The target is a CsoR family transcriptional regulator from the Terrabacteria group.

Target sequence: MAESKRYRNEARDEREIKMLKNRLHRMIGQMQGIEKMIDEGRYCGDIILQIGALESALQSFGYMLLNEHLHCCVVNDIHTGKTETMDEVMELIKKLK

Starting minibinder: GPKVNYTPEQMEHYKRKFREIADALFELARAQPTAGTEVGRRIERAMRRIRRLLRRLERITDASDEFKDVAVELVTVMRQLLDAMVEASQ

Predicted starting complex, target first:
């Protein structure tokens, strides 16, 4: 089946997009750094520490996106009596574990 | 726009979901190695506030406006918890 794409109800401004992309760019750089450490034959313990730093960056990014989702989608559902967003929030949190 | 009144079923659905979401967020928050830190204390305070608001929400049976107000405050404090978790993971 083709993947169903969903979009935000409120568009981000260019500053917000740039801030998010800058965080992603740093994480891409961290992955490239790990690749270089493998090429250099660096000690696996050093590589694992870098993996830990990357995990923290991804986790932080996930919490930021969940924060946005609670603000713009869950509050709206509360005001309108809908429950669909609340059902989905649990699935999203499971993805961040 | 039209006034929205919650049915008893909608209220019970929201109560259950807020409880489940809070428990899941608390599990994520407790996995943070923040014992003894200022951000760890912020996390603990936010969790205590969420627990108090959940107890208040669970006692509301007939007041749809009050229910909505407490539910929105719950989301506000859950966002504060997430903000602290972002800081803790940096």
């Amino acid at each position: 089946m083709a993947e169903s794409k969903r979009y935000r109800n409120e568009a981000r401004d260019e500053r917000e997009i740039k801030m998010l992309k800058n965080r992603l760019h740093r994480m891409i750089g961290q992955m490239q750094g790990i690749e270089k450490m493998i090429d250099e034959g660096r000690y696996c313990g050093d590589i694992i520490l870098q993996i830990g730093a990357l995990e923290s960056a991804l986790q932080s990014f996930g919490y930021m996106l969940l924060n946005e989702h609670l603000h713009c989608c869950v509050v709206n559902d509360i005001h309108t009596g809908k429950t669909e967003t609340m059902d989905e929030v649990m699935e999203l949190i499971k993805k961040l574990k | 726009g039209p006034k929205v009144n919650y049915t008893p079923e909608q209220m019970e659905h929201y109560k259950r979901k807020f409880r489940e979401i809070a428990d899941a967020l608390f599990e994520l928050a407790r996995a943070q190695p923040t014992a003894g830190t200022e951000v760890g204390r912020r996390i603990e305070r936010a969790m205590r506030r969420i627990r108090r608001l959940l107890r208040r929400l669970e006692r509301i049976t007939d007041a749809s406006d009050e229910f909505k107000d407490v539910a929105v405050e719950l989301v506000t404090v859950m966002r504060q918890l997430l903000d602290a978790m972002v800081e803790a993971s940096q």

However plausible they look, all structures and binding effects here are computed predictions, not measurements.

## Step 1: K17F

The first swap puts phenylalanine in place of K17, a lysine on the binder's first helix that lies against target M86 and forms a salt bridge with target D87. Predicted affinity decreases, so the starting design remains the running best.

The ring reaches target V74, M86, V89 and M90, but binder F18, I21 and A24 lose packing against those methionines. It probably competes with its own neighbors while giving up a useful charge pair.

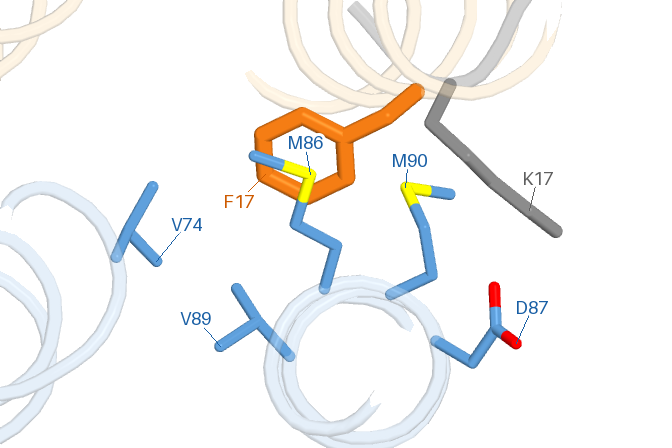
K17F beside target V74, M86, D87, V89 and M90, with the old side chain gray, the new one orange and target residues blue. Here and below, any dashes link polar atoms that lie close in one sampled model; some don't hold up in repeat predictions, and the text doesn't count them.

## Step 2: L82D

Binder L82, on helix 3, nestles against target Y63, L66 and N67. With aspartate there, the design ranks far lower and is dropped.

No reliable bound structure emerges. A likely reason is the cost of burying a charge where leucine supplies a nonpolar surface.

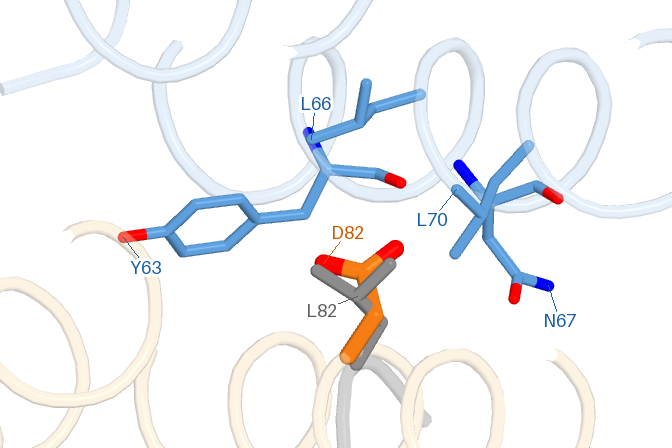
L82D among target Y63, L66, N67 and L70.

## Step 3: I21V/A24V/A71V/L82F

These swaps resize nonpolar side chains. Binder I21 touches target M86, V89 and M90, A24 meets target M90 and I93, A71 meets target I78, and L82 sits by target Y63, L66 and N67. The modelled interface deteriorates sharply, and none of the swaps is kept.

The binder can no longer be placed with confidence. Shape seems to matter as well as hydrophobicity, although no single swap can be blamed.

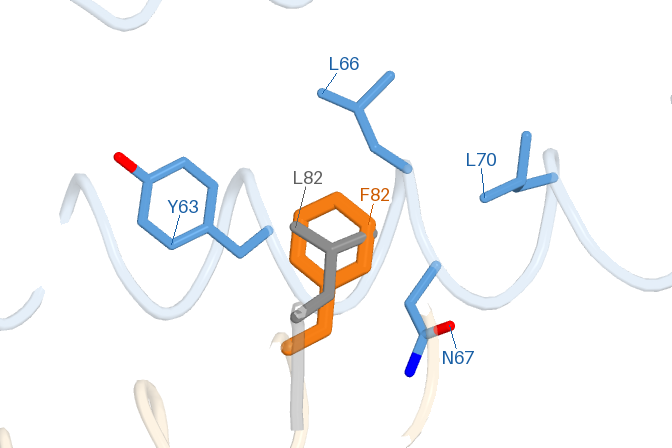
L82F with target Y63, L66, N67 and L70.

## Step 4: E20Y/A71I

Binder E20 rests on target M90, and binder A71 on target I78. With both enlarged, the design is expected to be a weaker binder and is set aside.

The new residues keep the same partners, while binder Y14, A24 and V75 lose contact with target I78, M90 and V75, respectively. The added bulk may hold the surrounding surfaces apart.

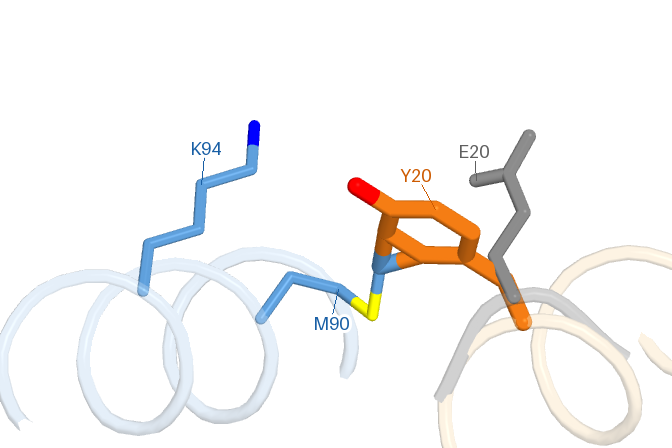
E20Y near target M90 and K94.

## Step 5: Q10E

Binder Q10 hydrogen-bonds to the backbone of target G81, in a loop. Turning its amide into a carboxylate leaves predicted affinity about the same, and the running best keeps glutamine.

E10 finds no lasting partner on the target, which suggests that the original bond contributes little.

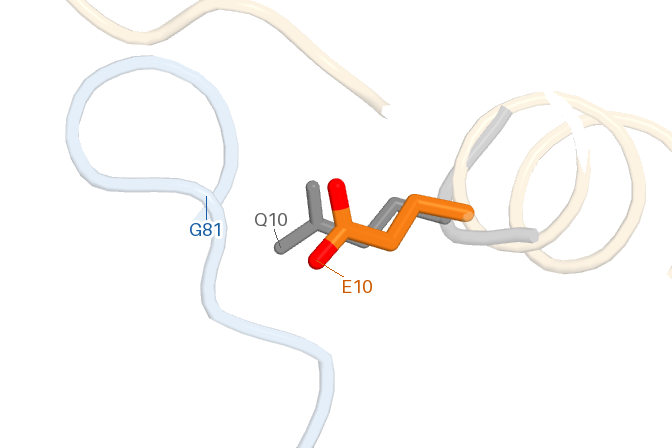
Q10E next to target G81.

## Step 6: S89T

At the end of the binder's third helix, S89 touches target S60. With threonine in its place, the modelled interface improves, making this the new running best.

T89 contacts target Q59 and Y63 as well as S60. Its extra methyl group plausibly fills a little space without sacrificing the hydroxyl.

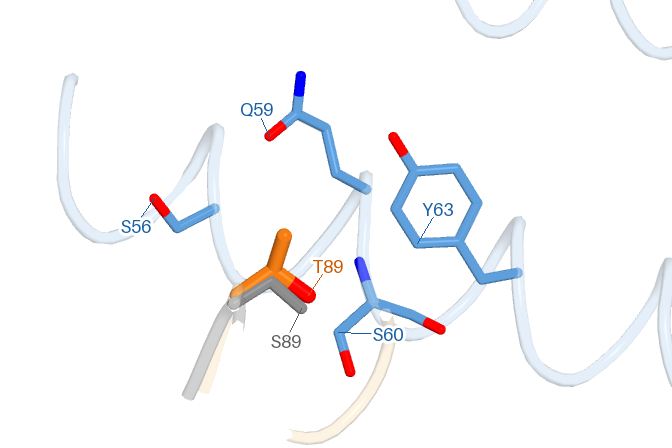
S89T beside target S56, Q59, S60 and Y63.

## Step 7: V4L/H13T/V86L/T89W

Binder V4 touches target T80, while H13 leans on target T83 and hydrogen-bonds to D87. At the other end, binder V86 meets target S60, Y63 and M64, and T89 meets target Q59, S60 and Y63. Predicted affinity decreases steeply, so the running best stands.

T13 lacks the bond to target D87, while L4, L86 and W89 reach no new partners. Crowding at the end of helix 3 is possible, but the contacts do not clearly explain so large a drop.

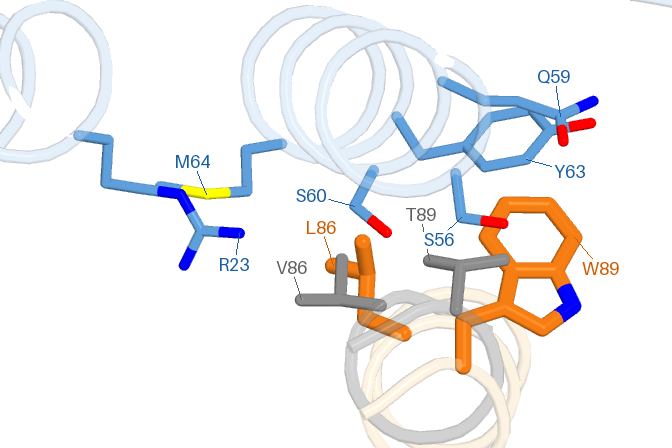
T89W and V86L with target R23, S56, Q59, S60, Y63 and M64.

## Step 8: H13Q

Here binder H13, the partner of target T83 and D87, changes alone. The design ranks about level with the running best and is not carried forward.

Q13 stays against target T83 but loses the hydrogen bond to D87, and nearby packing shifts. That bond appears dispensable, so its loss alone is unlikely to explain step 7.

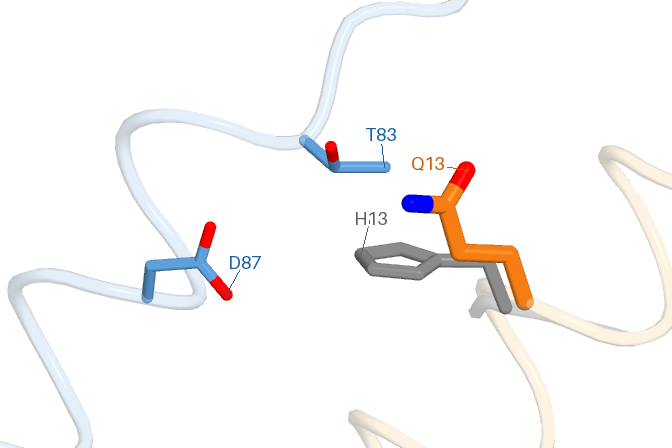
H13Q near target T83 and D87.

## Step 9: Y6F/L25I/L28E/M85V

Binder Y6 hydrogen-bonds to the backbone of target I78 and touches G81. Binder L25 and L28 share target I93, L28 also reaches target K97, and M85 lies on target Y63. The variant is expected to be a much weaker binder and is discarded.

F6 still touches the target but has no hydroxyl for the bond. I25 only grazes target I93, E28 shifts to target Y63, and V85 loses steady contact. Thinner nonpolar packing and the missing bond may both contribute.

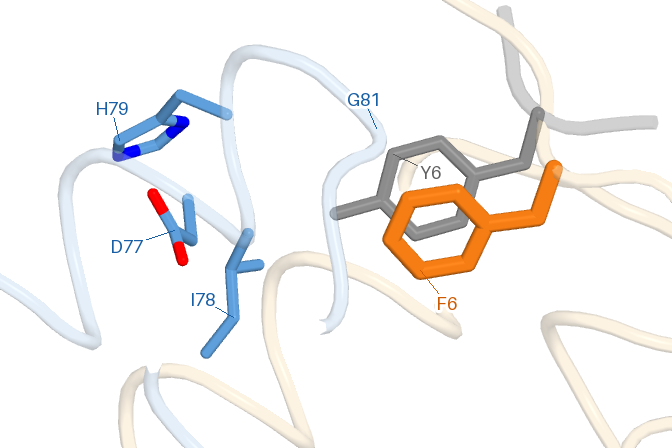
Y6F beside target D77, I78, H79 and G81.

## Step 10: K17E/V72S

One swap reverses the charge of binder K17, which pairs with target D87 and touches M86. The other puts serine at binder V72, which just brushes target V75, I78 and H79. The pair ranks lower, and neither is kept.

E17 still touches target M86 but brings negative charge close to D87, while S72 remains marginal. Repulsion is a likely cause, consistent with the value of the salt bridge suggested by step 1, though V72S may share the blame.

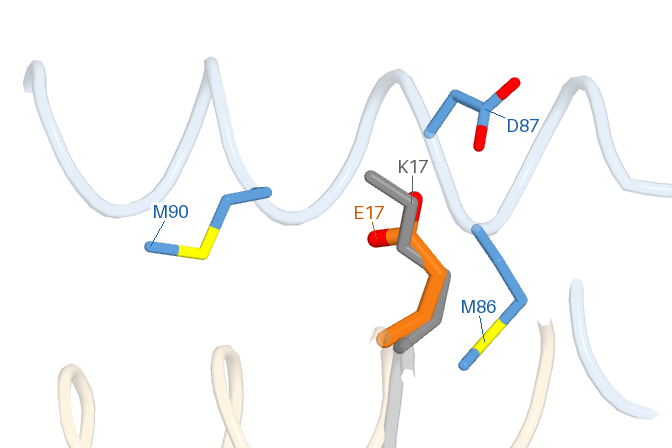
K17E with target M86, D87 and M90.

## Step 11: M85Y

Tyrosine replaces binder M85, which lies against target Y63. The modelled interface deteriorates, so methionine stays.

Y85 keeps that contact and adds a hydrogen bond to target Q59. Farther away, however, binder K17 loses its salt bridge, Y14 its bond to the backbone of target D77, and L25 its hold on target I93. The rigid ring may shift the binder enough to outweigh the local gain.

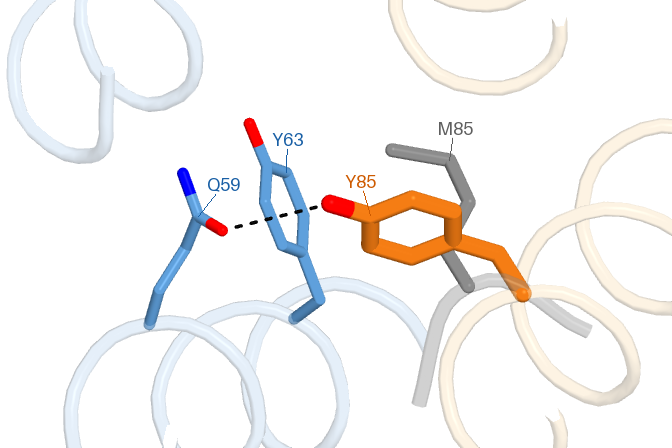
M85Y next to target Q59 and Y63.

## Step 12: Q32L/V72L

Both binder residues sit at the limit of contact, Q32 near target Q59 and Y63, and V72 near target V75, I78 and H79. With leucine at each, predicted affinity increases, and both swaps enter the running best.

L32 remains peripheral, but L72 now settles against the residues that valine only brushed. Binder L28 also gains target L96, and K68 moves from target I78 to a hydrogen bond with H79. The longer reach of L72 is an appealing explanation, although neither swap is tested alone.

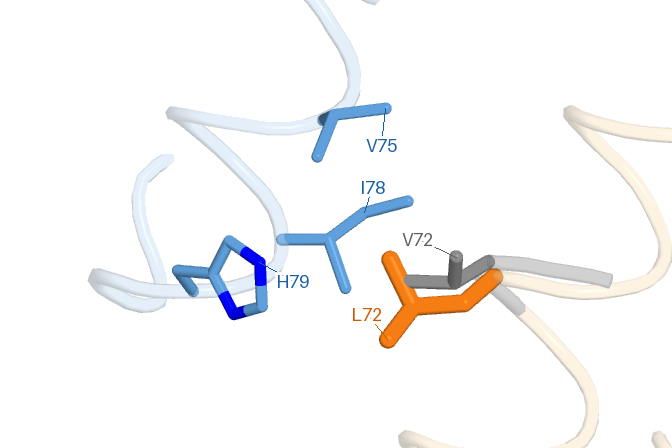
V72L beside target V75, I78 and H79.

## Step 13: H13E/K68M/E73Q/R79S

Binder H13 contacts target T83 and D87, K68 hydrogen-bonds to target H79, and E73 has no regular target partner. Binder R79 stretches across target N67, L70 and H71, hydrogen-bonding to N67 and H71. The combination ranks higher and becomes the running best.

E13 hydrogen-bonds to target T83, M68 rests on target H79, and Q73 stays out of contact. S79 retains only a bond to target N67, while binder Y14 and F18 gain packing around the target's loop. Removing a bulky arginine might let the binder settle better, but the contacts leave the cause uncertain and the credit belongs to the group.

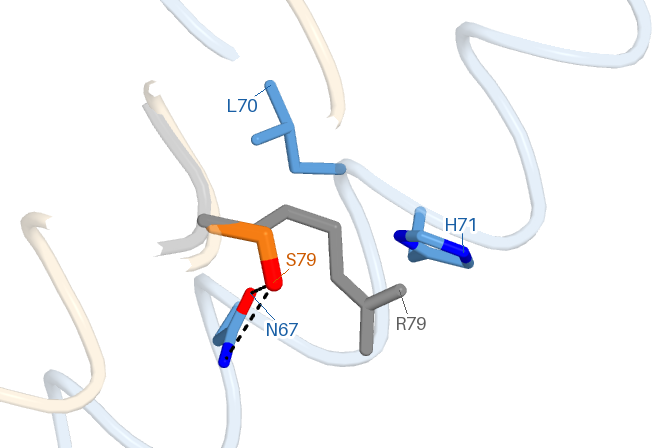
R79S with target N67, L70 and H71.

## Step 14: E58A/V75A

Alanine replaces binder E58, which sits on helix 2 without a stable target contact, and binder V75, which touches the target's L70 and V75. The ranking is essentially unchanged, and the running best stays as it is.

A58 remains uninvolved, while A75 meets target V74 instead. Small adjustments elsewhere, such as binder M68 reaching target I78, may offset the lost bulk.

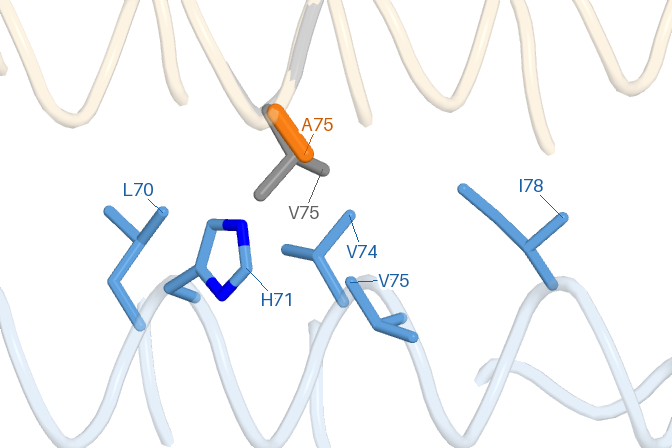
Binder V75A among target L70, H71, V74, V75 and I78.

## Step 15: E13H/K17R/L25F/M85L

Binder E13 bonds to target T83, K17 meets target M86 and D87, L25 touches target I93, and M85 touches target Y63. The result is expected to be a weaker binder and is not adopted.

H13 regains its bond to target D87, R17 preserves the salt bridge, F25 adds target L66, and L85 stays on target Y63. Meanwhile, binder F18 loses target I78 and L28 loses target I93. Disturbed packing may be responsible, but it cannot be traced to one swap.

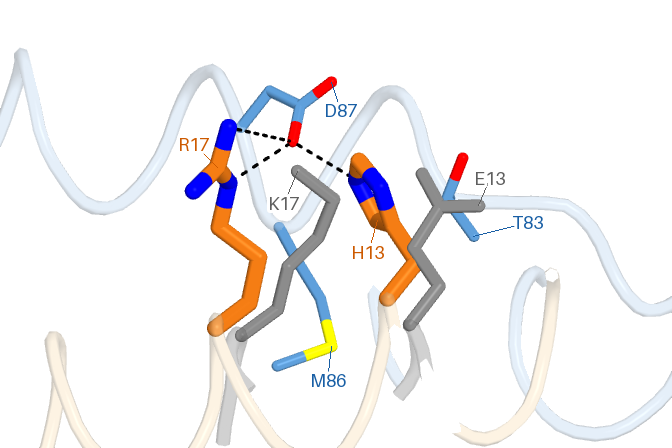
K17R and E13H near target T83, M86 and D87.

## Step 16: F18L

The ring of binder F18 spans target V74, I78 and M86. Predicted affinity holds roughly steady with leucine, and the running best retains phenylalanine.

L18 touches only target M86, so a smaller nonpolar side chain seems sufficient here.

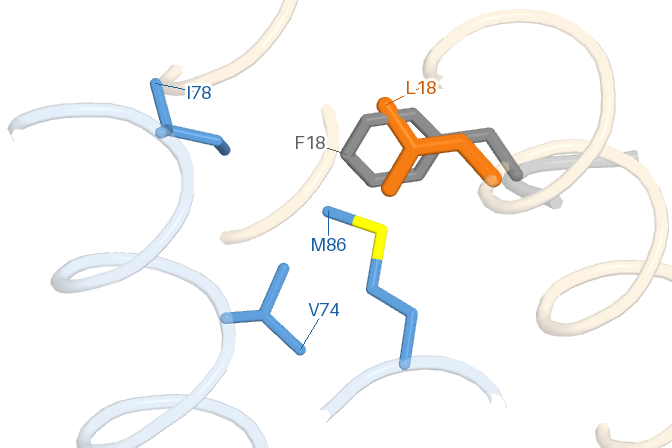
F18L beside target V74, I78 and M86.

## Step 17: V4W/Y14R/L25M/L82Y

Binder Y14 hydrogen-bonds to the backbone of target D77 and K82 and lies among I78, G81, T83 and M86. Binder V4 touches target H79, L25 meets target I93, and L82 sits against target Y63, L66 and N67. The design ranks far lower, and the swaps are dropped.

There is no trustworthy complex to inspect. Arginine may fit the target's loop poorly, and tyrosine may be too large at binder position 82, echoing step 3, but neither effect is isolated.

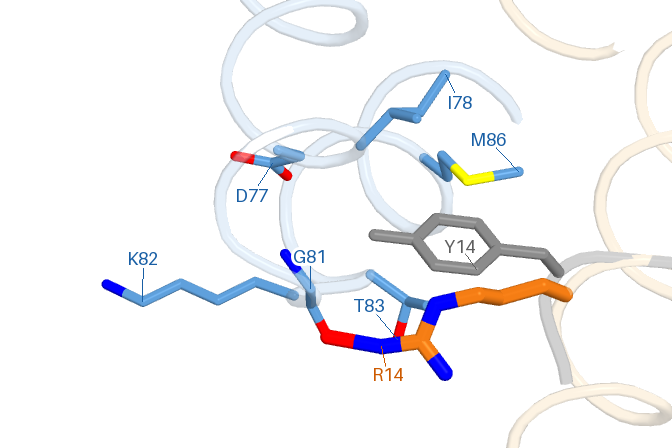
Y14R with target D77, I78, G81, K82, T83 and M86.

## The resulting design

The overall best comes from step 13. It carries H13E/Q32L/K68M/V72L/E73Q/R79S/S89T, ranks far higher than the start and has a confidently modelled interface.

Final sequence: GPKVNYTPEQMEEYKRKFREIADALFELARALPTAGTEVGRRIERAMRRIRRLLRRLERITDASDEFMDVALQLVTVMSQLLDAMVEATQ

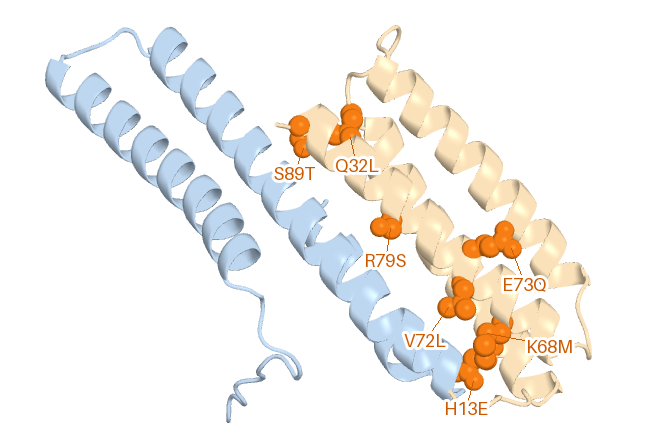
The whole final complex, with the target pale blue, the binder pale orange and side chains that differ from the start as orange spheres.

The predictions favor a closely fitted nonpolar face across binder helices 1 and 3. On helix 1, I21, A24, L25 and L28 cover the target's stretch from M86 to K97. On helix 3, L82, M85 and V86 gather around target Y63, while a small A71 and a longer L72 meet target I78. Threonine is preferred to serine at binder position 89.

Around that face, the favored design keeps tyrosines at positions 6 and 14 for bonds to the target backbone, lysine at 17 opposite target D87, and polar S79 and D83 beside target N67. Binder positions 10, 13, 18 and 75 appear more forgiving.

The predictions argue against aspartate at binder position 82, tyrosine at 85 and removing the positive charge at 17. More tentatively, since the swaps come in groups, they also disfavor rings at 82 and 89 and extra bulk at 71. A new contact seems worth having only when the rest of the interface stays well seated.